The patch of cyanate hydratase that this binder covers is mostly helical, and its character is mixed. Positively charged lysines stand around an exposed tryptophan, a few acidic groups lie farther out, and a small greasy strip runs toward a loop at one edge. The target is the bacterial enzyme that breaks down cyanate, and the chain shown may be only one domain of it. The binder is a 92-residue helical minibinder.

Target sequence: MITCRTQVTDMIQSAKILKGIKWSQIAEVVGQSKEWSTAACLGQMAMTKQQAEAVGALLALTDEAIAWLQFVPYKGSLPTEVPTDPEYQSA

Starting binder sequence: SKEKRRKFINAATTLLDFLEEDAAENDDEEDKKTVKELKKLFKEAKKDPSKVEKFIKYLSKYIKKYLKKNGASKETIKAFDNAIKIMKDYIA

The two are predicted to dock like this:
Amino acid sequence: MITCRTQVTDMIQSAKILKGIKWSQIAEVVGQSKEWSTAACLGQMAMTKQQAEAVGALLALTDEAIAWLQFVPYKGSLPTEVPTDPEYQSA
Amino acid sequence: SKEKRRKFINAATTLLDFLEEDAAENDDEEDKKTVKELKKLFKEAKKDPSKVEKFIKYLSKYIKKYLKKNGASKETIKAFDNAIKIMKDYIA
Repeated sequence: MITCRTQVTDMIQSAKILKGIKWSQIAEVVGQSKEWSTAACLGQMAMTKQQAEAVGALLALTDEAIAWLQFVPYKGSLPTEVPTDPEYQSA
Repeated sequence: SKEKRRKFINAATTLLDFLEEDAAENDDEEDKKTVKELKKLFKEAKKDPSKVEKFIKYLSKYIKKYLKKNGASKETIKAFDNAIKIMKDYIA
């Protein structure tokens, strides 16, 4: 059960170490620069469904983790939400 | 707090891993030296919270230089600024 975005970043880091995968390989399947792809894995950008699924296939992520990659963590940051009162990020 | 420390370690570990891989790919001796120094500061900061501010300042300066050198998009620069803010919350 994933309850916060940092758990997904931890899962990605663990999978990278276990599988010997580099950030350049992640960027290749994302189709973006290394820096864009790393920022997305840190939860600072939303991946498209296709990008999240590609990363998930590469790293053997769960469907739950793949879904989390498609959204920026809350500071009002679901793709359809108004960005106000960023209480969540200050924790 | 324990949650803020976890977020700090999570972000710092990811960013250092990214920078280390990039320095190796570019075979840039100055970048390798900088990453080595940052990794030492991170190891110290994990054990001693009083070292965290110095680490974040150095990491932030280096990341901004990296993003400018590589022509990162405004979106990507903002995303890294947000990651740095998350780390700063640990020592706020």

On the target, K16, K22 and K34 supply the positive charge around W23. D10 and E35 are the acidic residues, and A39, L42 and M45 form the greasy strip. The binder lays its first helix across most of this surface. N10 sits near T6, T9 and D10, and T14 near Q13, W23 and L42. D17, E21, D22 and E25 face the lysines, while F18 rests among W23, K34, E35 and T38. Helices 3 and 4 cover E35 and the loop around Q44 and M45.

Everything here is computed, not measured: the structures are predicted, and each verdict on binding is read from those predictions. Whether any of these designs binds in reality is unknown.

## Mutant 1: T76->S + F80->N

Both mutations fall on the binder's helix 4. In the starting design, the first lead, T76 packs against the target's E35, and F80 covers E35 and A39. Given T76->S + F80->N, the model would expect binding that is greatly diminished, so the current lead stays. S76 and N80 keep only slight contact with the target, although the binder's A72 now reaches E35. A likely reason is that asparagine is smaller and more polar than phenylalanine and covers A39 poorly, but the two mutations are not separated.

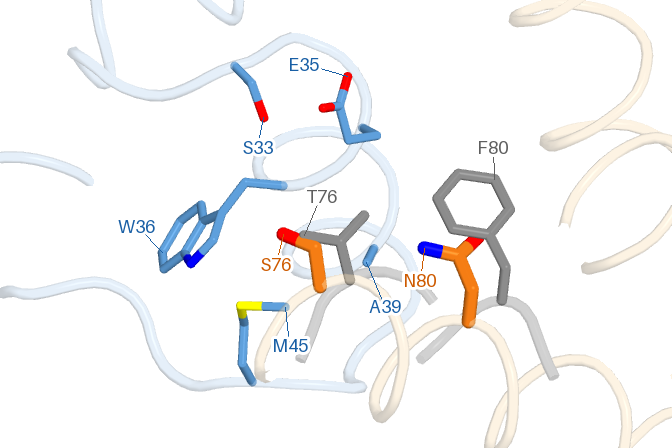
Close-up of T76->S + F80->N, with the old side chains in gray, the new ones in orange, and the target's S33, E35, W36, A39 and M45 in blue. Each close-up shows one of several predicted models, with close polar atoms joined by dashes; the text goes by what most predictions agree on, which may be fewer bonds.

## Mutant 2: E21->D

E21, on helix 1, forms a salt bridge with the target's K16, packs on K22 and W23, and hydrogen-bonds to the backbone of W23. The comment attached to E21->D is that it seems not to matter for predicted binding, and the current lead is kept. D21 retains all of these contacts and adds a salt bridge with K22. Aspartate is shorter by one carbon but carries the same negative charge, which is probably what the lysines respond to.

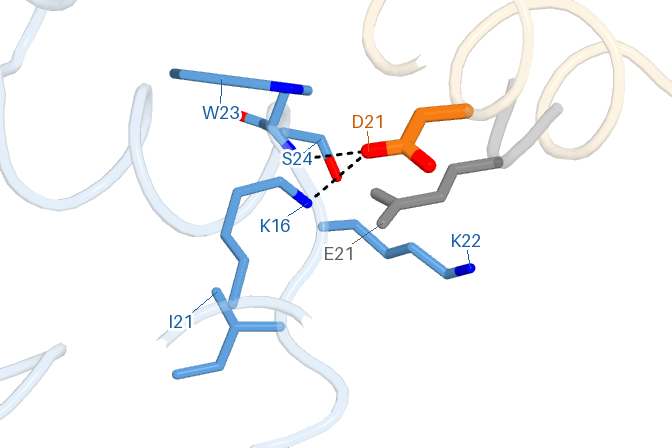
Close-up of E21->D beside the target's K16, I21, K22, W23 and S24.

## Mutant 3: E21->V

The same glutamate, with its salt bridge to K16 and its contacts with K22 and W23, now gives way to valine. After E21->V, the binder is predicted to show a large loss in affinity relative to the current lead, which remains in place. The model cannot settle on a docked arrangement, so there are no new contacts to read. The likely reason is the missing charge: valine cannot pair with K16.

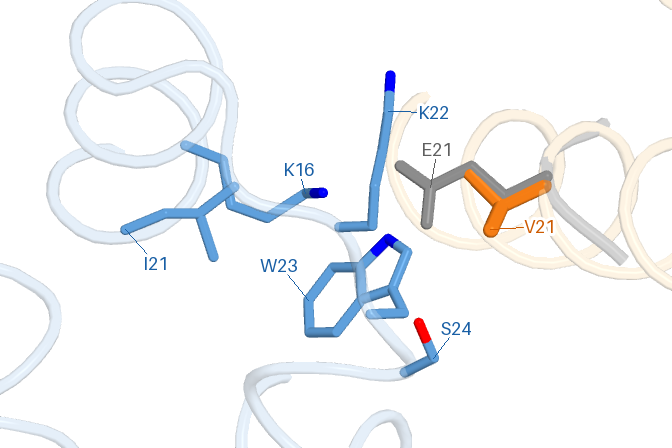
Close-up of E21->V, laid onto the earlier design's pose, with the target's K16, I21, K22, W23 and S24.

## Mutant 4: E21->A + E75->K

This mutant removes the charge at E21 again, this time with alanine, and also reverses the charge at E75, a helix 4 residue that packs on the target's M45. What E21->A + E75->K produces, where the target is concerned, is much weaker predicted binding. The lead does not change. Once more the binder has no dependable placement, so neither new side chain can be assigned a contact. Loss of the salt bridge to K16 is a plausible cause, but the share owed to K75 cannot be told from this pair.

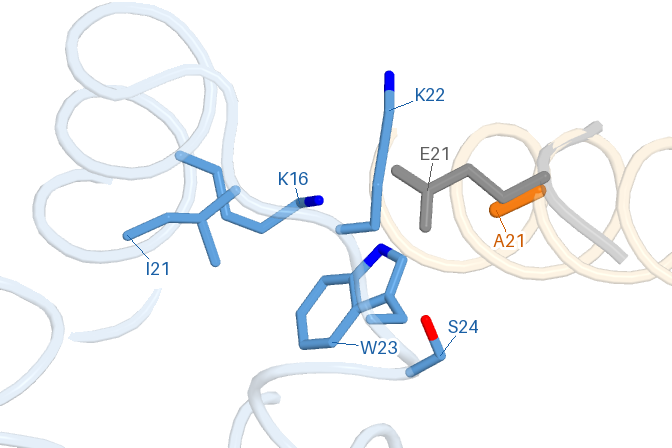
Close-up of E21->A, laid onto the earlier design's pose, with the target's K16, I21, K22, W23 and S24.

## Mutant 5: D17->I

D17 lies one helical turn before E21. It makes a salt bridge with the target's K16 and a hydrogen bond to W23. Looking at D17->I, the predicted binding verdict is unfavorable, by a plain but not extreme margin, and the current lead holds. I17 only grazes Q13, K16 and W23. Isoleucine has no charge to offer K16 and no polar group to replace the bond to W23, which probably accounts for the loss.

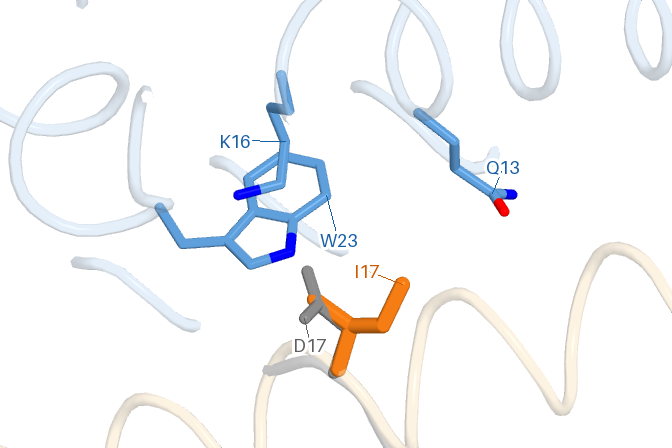
Close-up of D17->I beside the target's Q13, K16 and W23.

## Mutant 6: N10->T + D17->Y

N10, near the start of helix 1, packs on the target's T6 and T9 and hydrogen-bonds to D10 and to the backbone of T6. D17 has the contacts just described. Given N10->T + D17->Y, the model would expect binding that is severely diminished, and the lead is unchanged. The predicted complex is too uncertain to show what T10 or Y17 touches. Tyrosine, like isoleucine, lacks the negative charge that pairs with K16, a likely part of the problem, though this pair alone cannot clear T10.

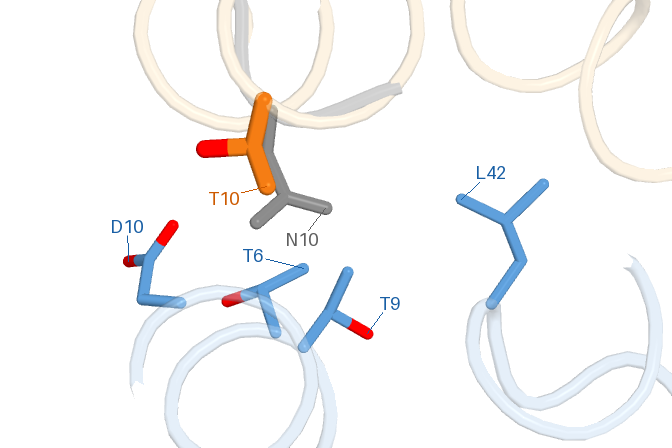
Close-up of N10->T, laid onto the earlier design's pose, with the target's T6, T9, D10 and L42.

## Mutant 7: A79->Q

A79, on helix 4, is a small residue packed against the target's Q44 and M45. The comment attached to A79->Q is that it seems to hurt predicted binding badly, so the current lead stands. No trustworthy docking emerges for Q79, and the contacts therefore do not explain the result.

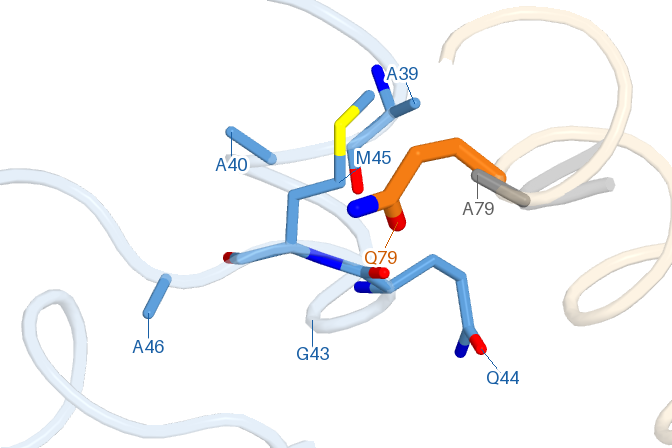
Close-up of A79->Q, laid onto the earlier design's pose, with the target's A39, A40, G43, Q44, M45 and A46.

## Mutant 8: N10->V + D89->E

N10 returns, still packed on T6 and T9 with its hydrogen bonds to D10 and the backbone of T6. Its partner, D89, lies far along helix 4 and has no steady contact with the target. After N10->V + D89->E, the binder is predicted to show a gain in affinity over the current lead, and this mutant becomes the new lead. V10 gives up the hydrogen bonds but packs on T6, T9 and D10. E89 still touches nothing steadily, while K7 now packs on T6, and D17 packs on and hydrogen-bonds to Q13. A compact, branched side chain appears to suit this spot, though the pair was not split.

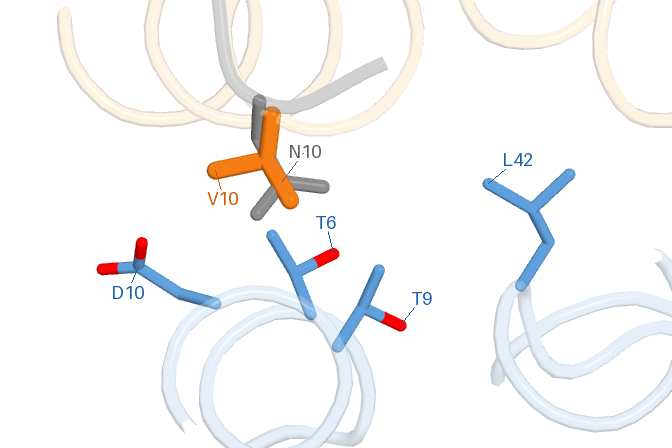
Close-up of N10->V beside the target's T6, T9, D10 and L42.

## Mutant 9: T14->V

T14 sits one turn after V10. In the current lead it packs on the target's T9, W23 and L42. What T14->V produces, where the target is concerned, is tighter predicted binding, and V14 is carried forward. The new side chain keeps W23 and L42 and trades T9 for Q13. Valine is close to threonine in size but has no hydroxyl, so the likely benefit is a less polar surface against W23 and L42.

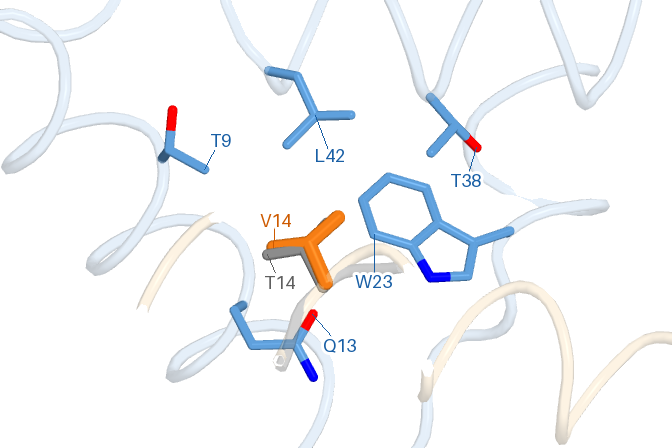
Close-up of T14->V beside the target's T9, Q13, W23, T38 and L42.

## Mutant 10: E21->R

E21 still holds its salt bridge with K16, its packing on K22 and W23, and its bond to the backbone of W23. Arginine reverses its charge. Looking at E21->R, the predicted binding verdict is strongly unfavorable, and the current lead remains. The model offers no reliable position for R21. The simplest inference is repulsion, since a positive side chain here would face K16 and K22, both positive themselves.

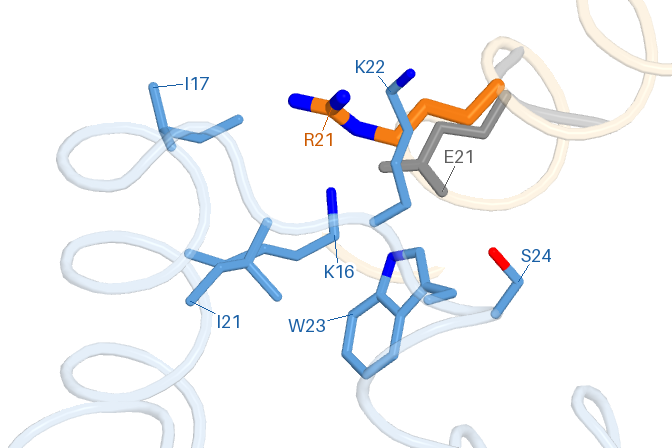
Close-up of E21->R, laid onto the earlier design's pose, with the target's K16, I17, I21, K22, W23 and S24.

## Mutant 11: R6->Y + Y66->R

In the current lead, R6 on helix 1 packs on the target's T6 and forms a salt bridge with D10. Y66 on helix 3 packs on E35 and hydrogen-bonds to it. Given R6->Y + Y66->R, the model would expect binding that is improved, and both mutations enter the lead. Y6 packs on T6, Q7 and D10 and hydrogen-bonds to D10. R66 has no steady target contact, but N70 now hydrogen-bonds to E35 and A72 packs on it. D22 also comes near E35, a pairing of like charges. Tyrosine's aromatic ring may explain the broader packing at position 6, but the gain belongs to the pair.

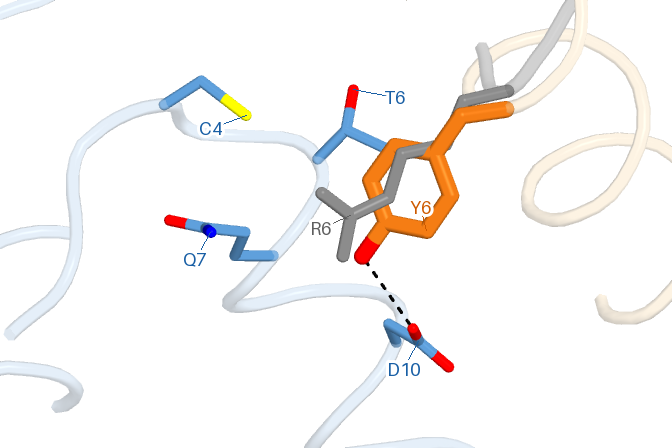
Close-up of R6->Y beside the target's C4, T6, Q7 and D10.

## Mutant 12: F18->K

F18, in the middle of helix 1, packs on the target's W23, K34, E35 and T38. The comment attached to F18->K is that it seems to hurt predicted binding severely, and the current lead is retained. With K18 in place, the pose can no longer be trusted. Lysine probably fails here because it sets a second positive charge beside K34.

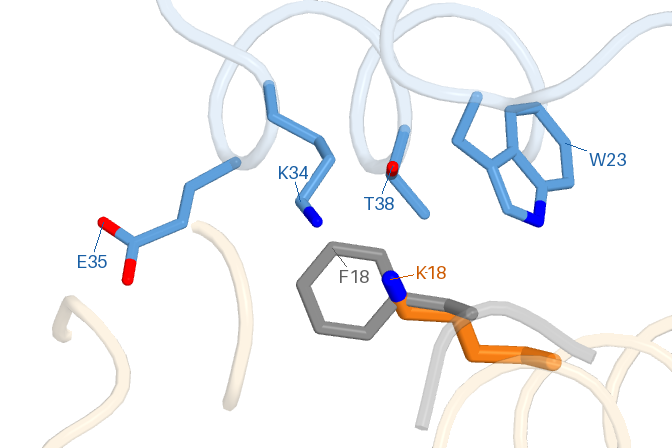
Close-up of F18->K beside the target's W23, K34, E35 and T38.

## Mutant 13: E25->R + L67->S

E25, near the end of helix 1, forms a salt bridge with the target's K34, and L67 on helix 3 packs on E35. After E25->R + L67->S, the binder is predicted to show a large loss in affinity relative to the current lead, which stays as it was. The arrangement of the complex is left unresolved, so no replacement contacts can be named. Arginine opposite K34 would turn attraction into repulsion, a likely contributor, but the effect of S67 remains unknown.

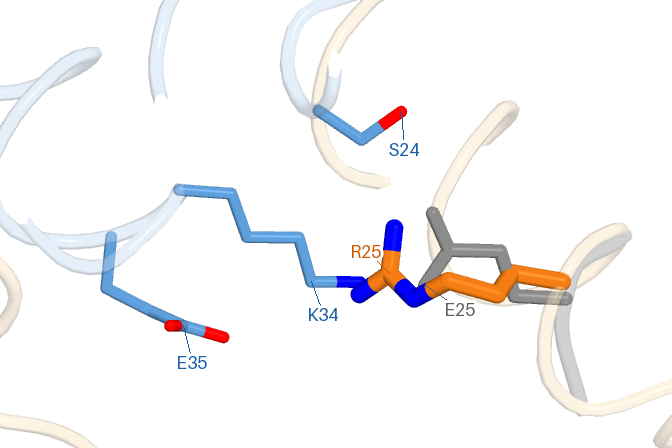
Close-up of E25->R, laid onto the earlier design's pose, with the target's S24, K34 and E35.

## Mutant 14: V10->T + A83->T

V10 packs on the target's T6, T9 and D10, while A83 on helix 4 has only light contact with L42 and Q44. What V10->T + A83->T produces, where the target is concerned, is unaltered predicted binding, and the lead is not replaced. T10 packs on the same three residues as V10, and T83 now packs on L42. Around them, A79 packs on Q44 and N82 exchanges packing on Q44 for a hydrogen bond to it, while L15 loses L42. Threonine and valine share a similar size and branching, which fits the even result. T10 is evidently tolerable here, which shifts suspicion for Mutant 6 toward Y17, although the rest of the binder has changed since then.

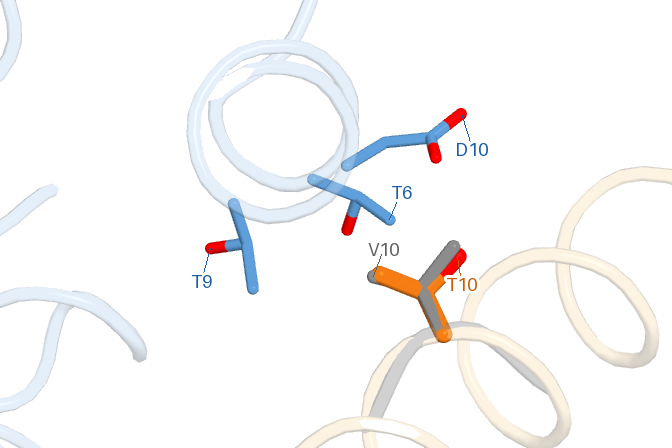
Close-up of V10->T beside the target's T6, T9 and D10.

## Mutant 15: E75->G

E75 packs on the target's M45 from helix 4. Glycine removes the side chain altogether. Looking at E75->G, the predicted binding verdict is neutral, and the current lead keeps its place. G75 has little left to offer M45. The contact was probably worth little, as a charged group gains no charge partner from methionine.

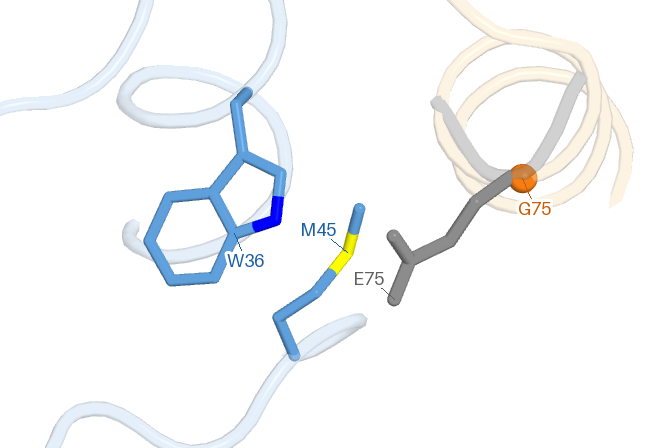
Close-up of E75->G beside the target's W36 and M45.

## Mutant 16: N82->H

N82, also on helix 4, packs on the target's Q44. Given N82->H, the model would expect binding that is essentially unaltered, so the lead carries on unchanged. H82 packs on Q44 and adds a hydrogen bond to it, and A79 and A83 pack on Q44 as well. Both asparagine and histidine are polar and can suit glutamine, but the contacts do not show why the extra ones bring no predicted gain.

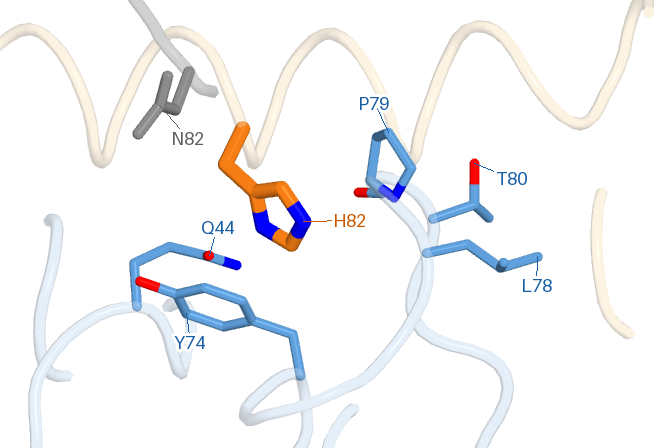
Close-up of N82->H beside the target's Q44, Y74, L78, P79 and T80.

## Mutant 17: V14->Q + F18->H

Two neighbors on helix 1 change together. V14 packs on the target's Q13, W23 and L42, and F18 on W23, K34, E35 and T38. The comment attached to V14->Q + F18->H is that it seems not to matter for predicted binding, and the current lead remains. Q14 keeps all three contacts and adds a hydrogen bond to Q13. H18 gives up W23 but holds K34, E35 and T38, with a hydrogen bond to T38, and A79 gains packing on Q44. Histidine keeps an aromatic ring at position 18, as lysine does not, which may be why this change is tolerated.

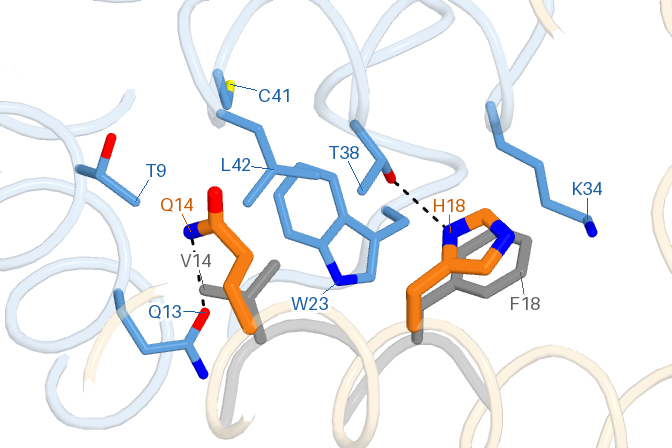
Close-up of V14->Q + F18->H beside the target's T9, Q13, W23, K34, T38, C41 and L42.

## Mutant 18: A79->E + A83->L

In the current lead A79 packs on the target's M45, and A83 lightly touches L42 and Q44. After A79->E + A83->L, the binder is predicted to show parity in affinity with the current lead, which is not displaced. E79 packs on Q44 and M45 and hydrogen-bonds to Q44 through both its side chain and its backbone, while L83 packs on L42 and Q44. In exchange, E75 loses M45, and F80 loses E35 and T38. The new contacts may simply offset the lost ones. Because glutamate is about as large as glutamine, size alone does not explain Mutant 7.

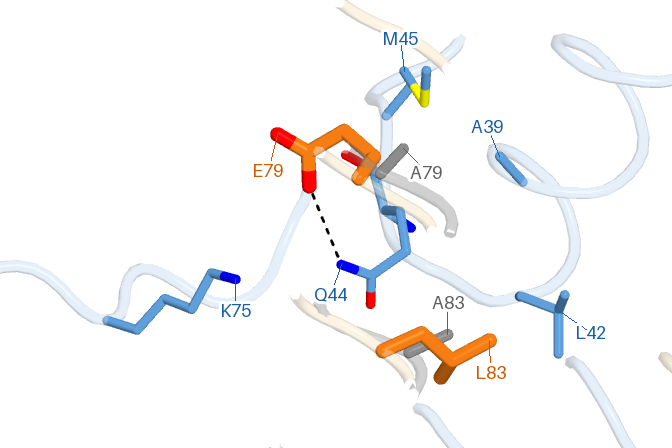
Close-up of A79->E + A83->L beside the target's A39, L42, Q44, M45 and K75.

## The final design

The overall best is the lead set by Mutant 11. It carries R6->Y, N10->V, T14->V, Y66->R and D89->E, and its predicted binding is far better than that of the starting design.

Final binder sequence: SKEKRYKFIVAATVLLDFLEEDAAENDDEEDKKTVKELKKLFKEAKKDPSKVEKFIKYLSKYIKKRLKKNGASKETIKAFDNAIKIMKEYIA

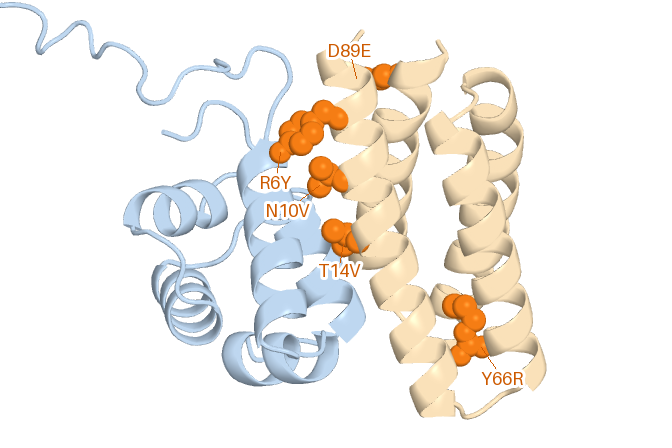
The whole final complex, with the target in pale blue, the binder in pale orange, and the side chains that differ from the start shown as orange spheres.

## What this target wants from a binder

The predictions favor a first helix that carries most of the interface, with acidic side chains facing the target's lysines. Position 21 is the clearest case. Glutamate and aspartate serve equally well opposite K16 and K22, while valine and arginine each fail alone, and alanine fails in a pair. Position 17 also favors aspartate: isoleucine is worse alone, and tyrosine fails beside another change. An acid at position 25 suits K34, though arginine was tried there only together with L67->S.

Between these acids, position 18 favors an aromatic ring. Phenylalanine serves, lysine does not, and histidine is tolerated alongside V14->Q. Positions 10 and 14 favor compact, branched side chains. Valine arrives at both with predicted gains, threonine is an even match at 10 when paired with A83->T, and glutamine is tolerated at 14 beside F18->H. Tyrosine at 6 suits T6, Q7 and D10, but its gain is shared with Y66->R.

On helix 4, F80 and T76 are best left alone, since changing them together is costly. Position 79 is harder to read: glutamine fails, yet glutamate is tolerated with A83->L. Positions 75 and 82 are more forgiving, accepting glycine and histidine respectively. Above all, the predictions advise against placing positive charge next to K16, K22 or K34, and against giving up the acids that pair with them.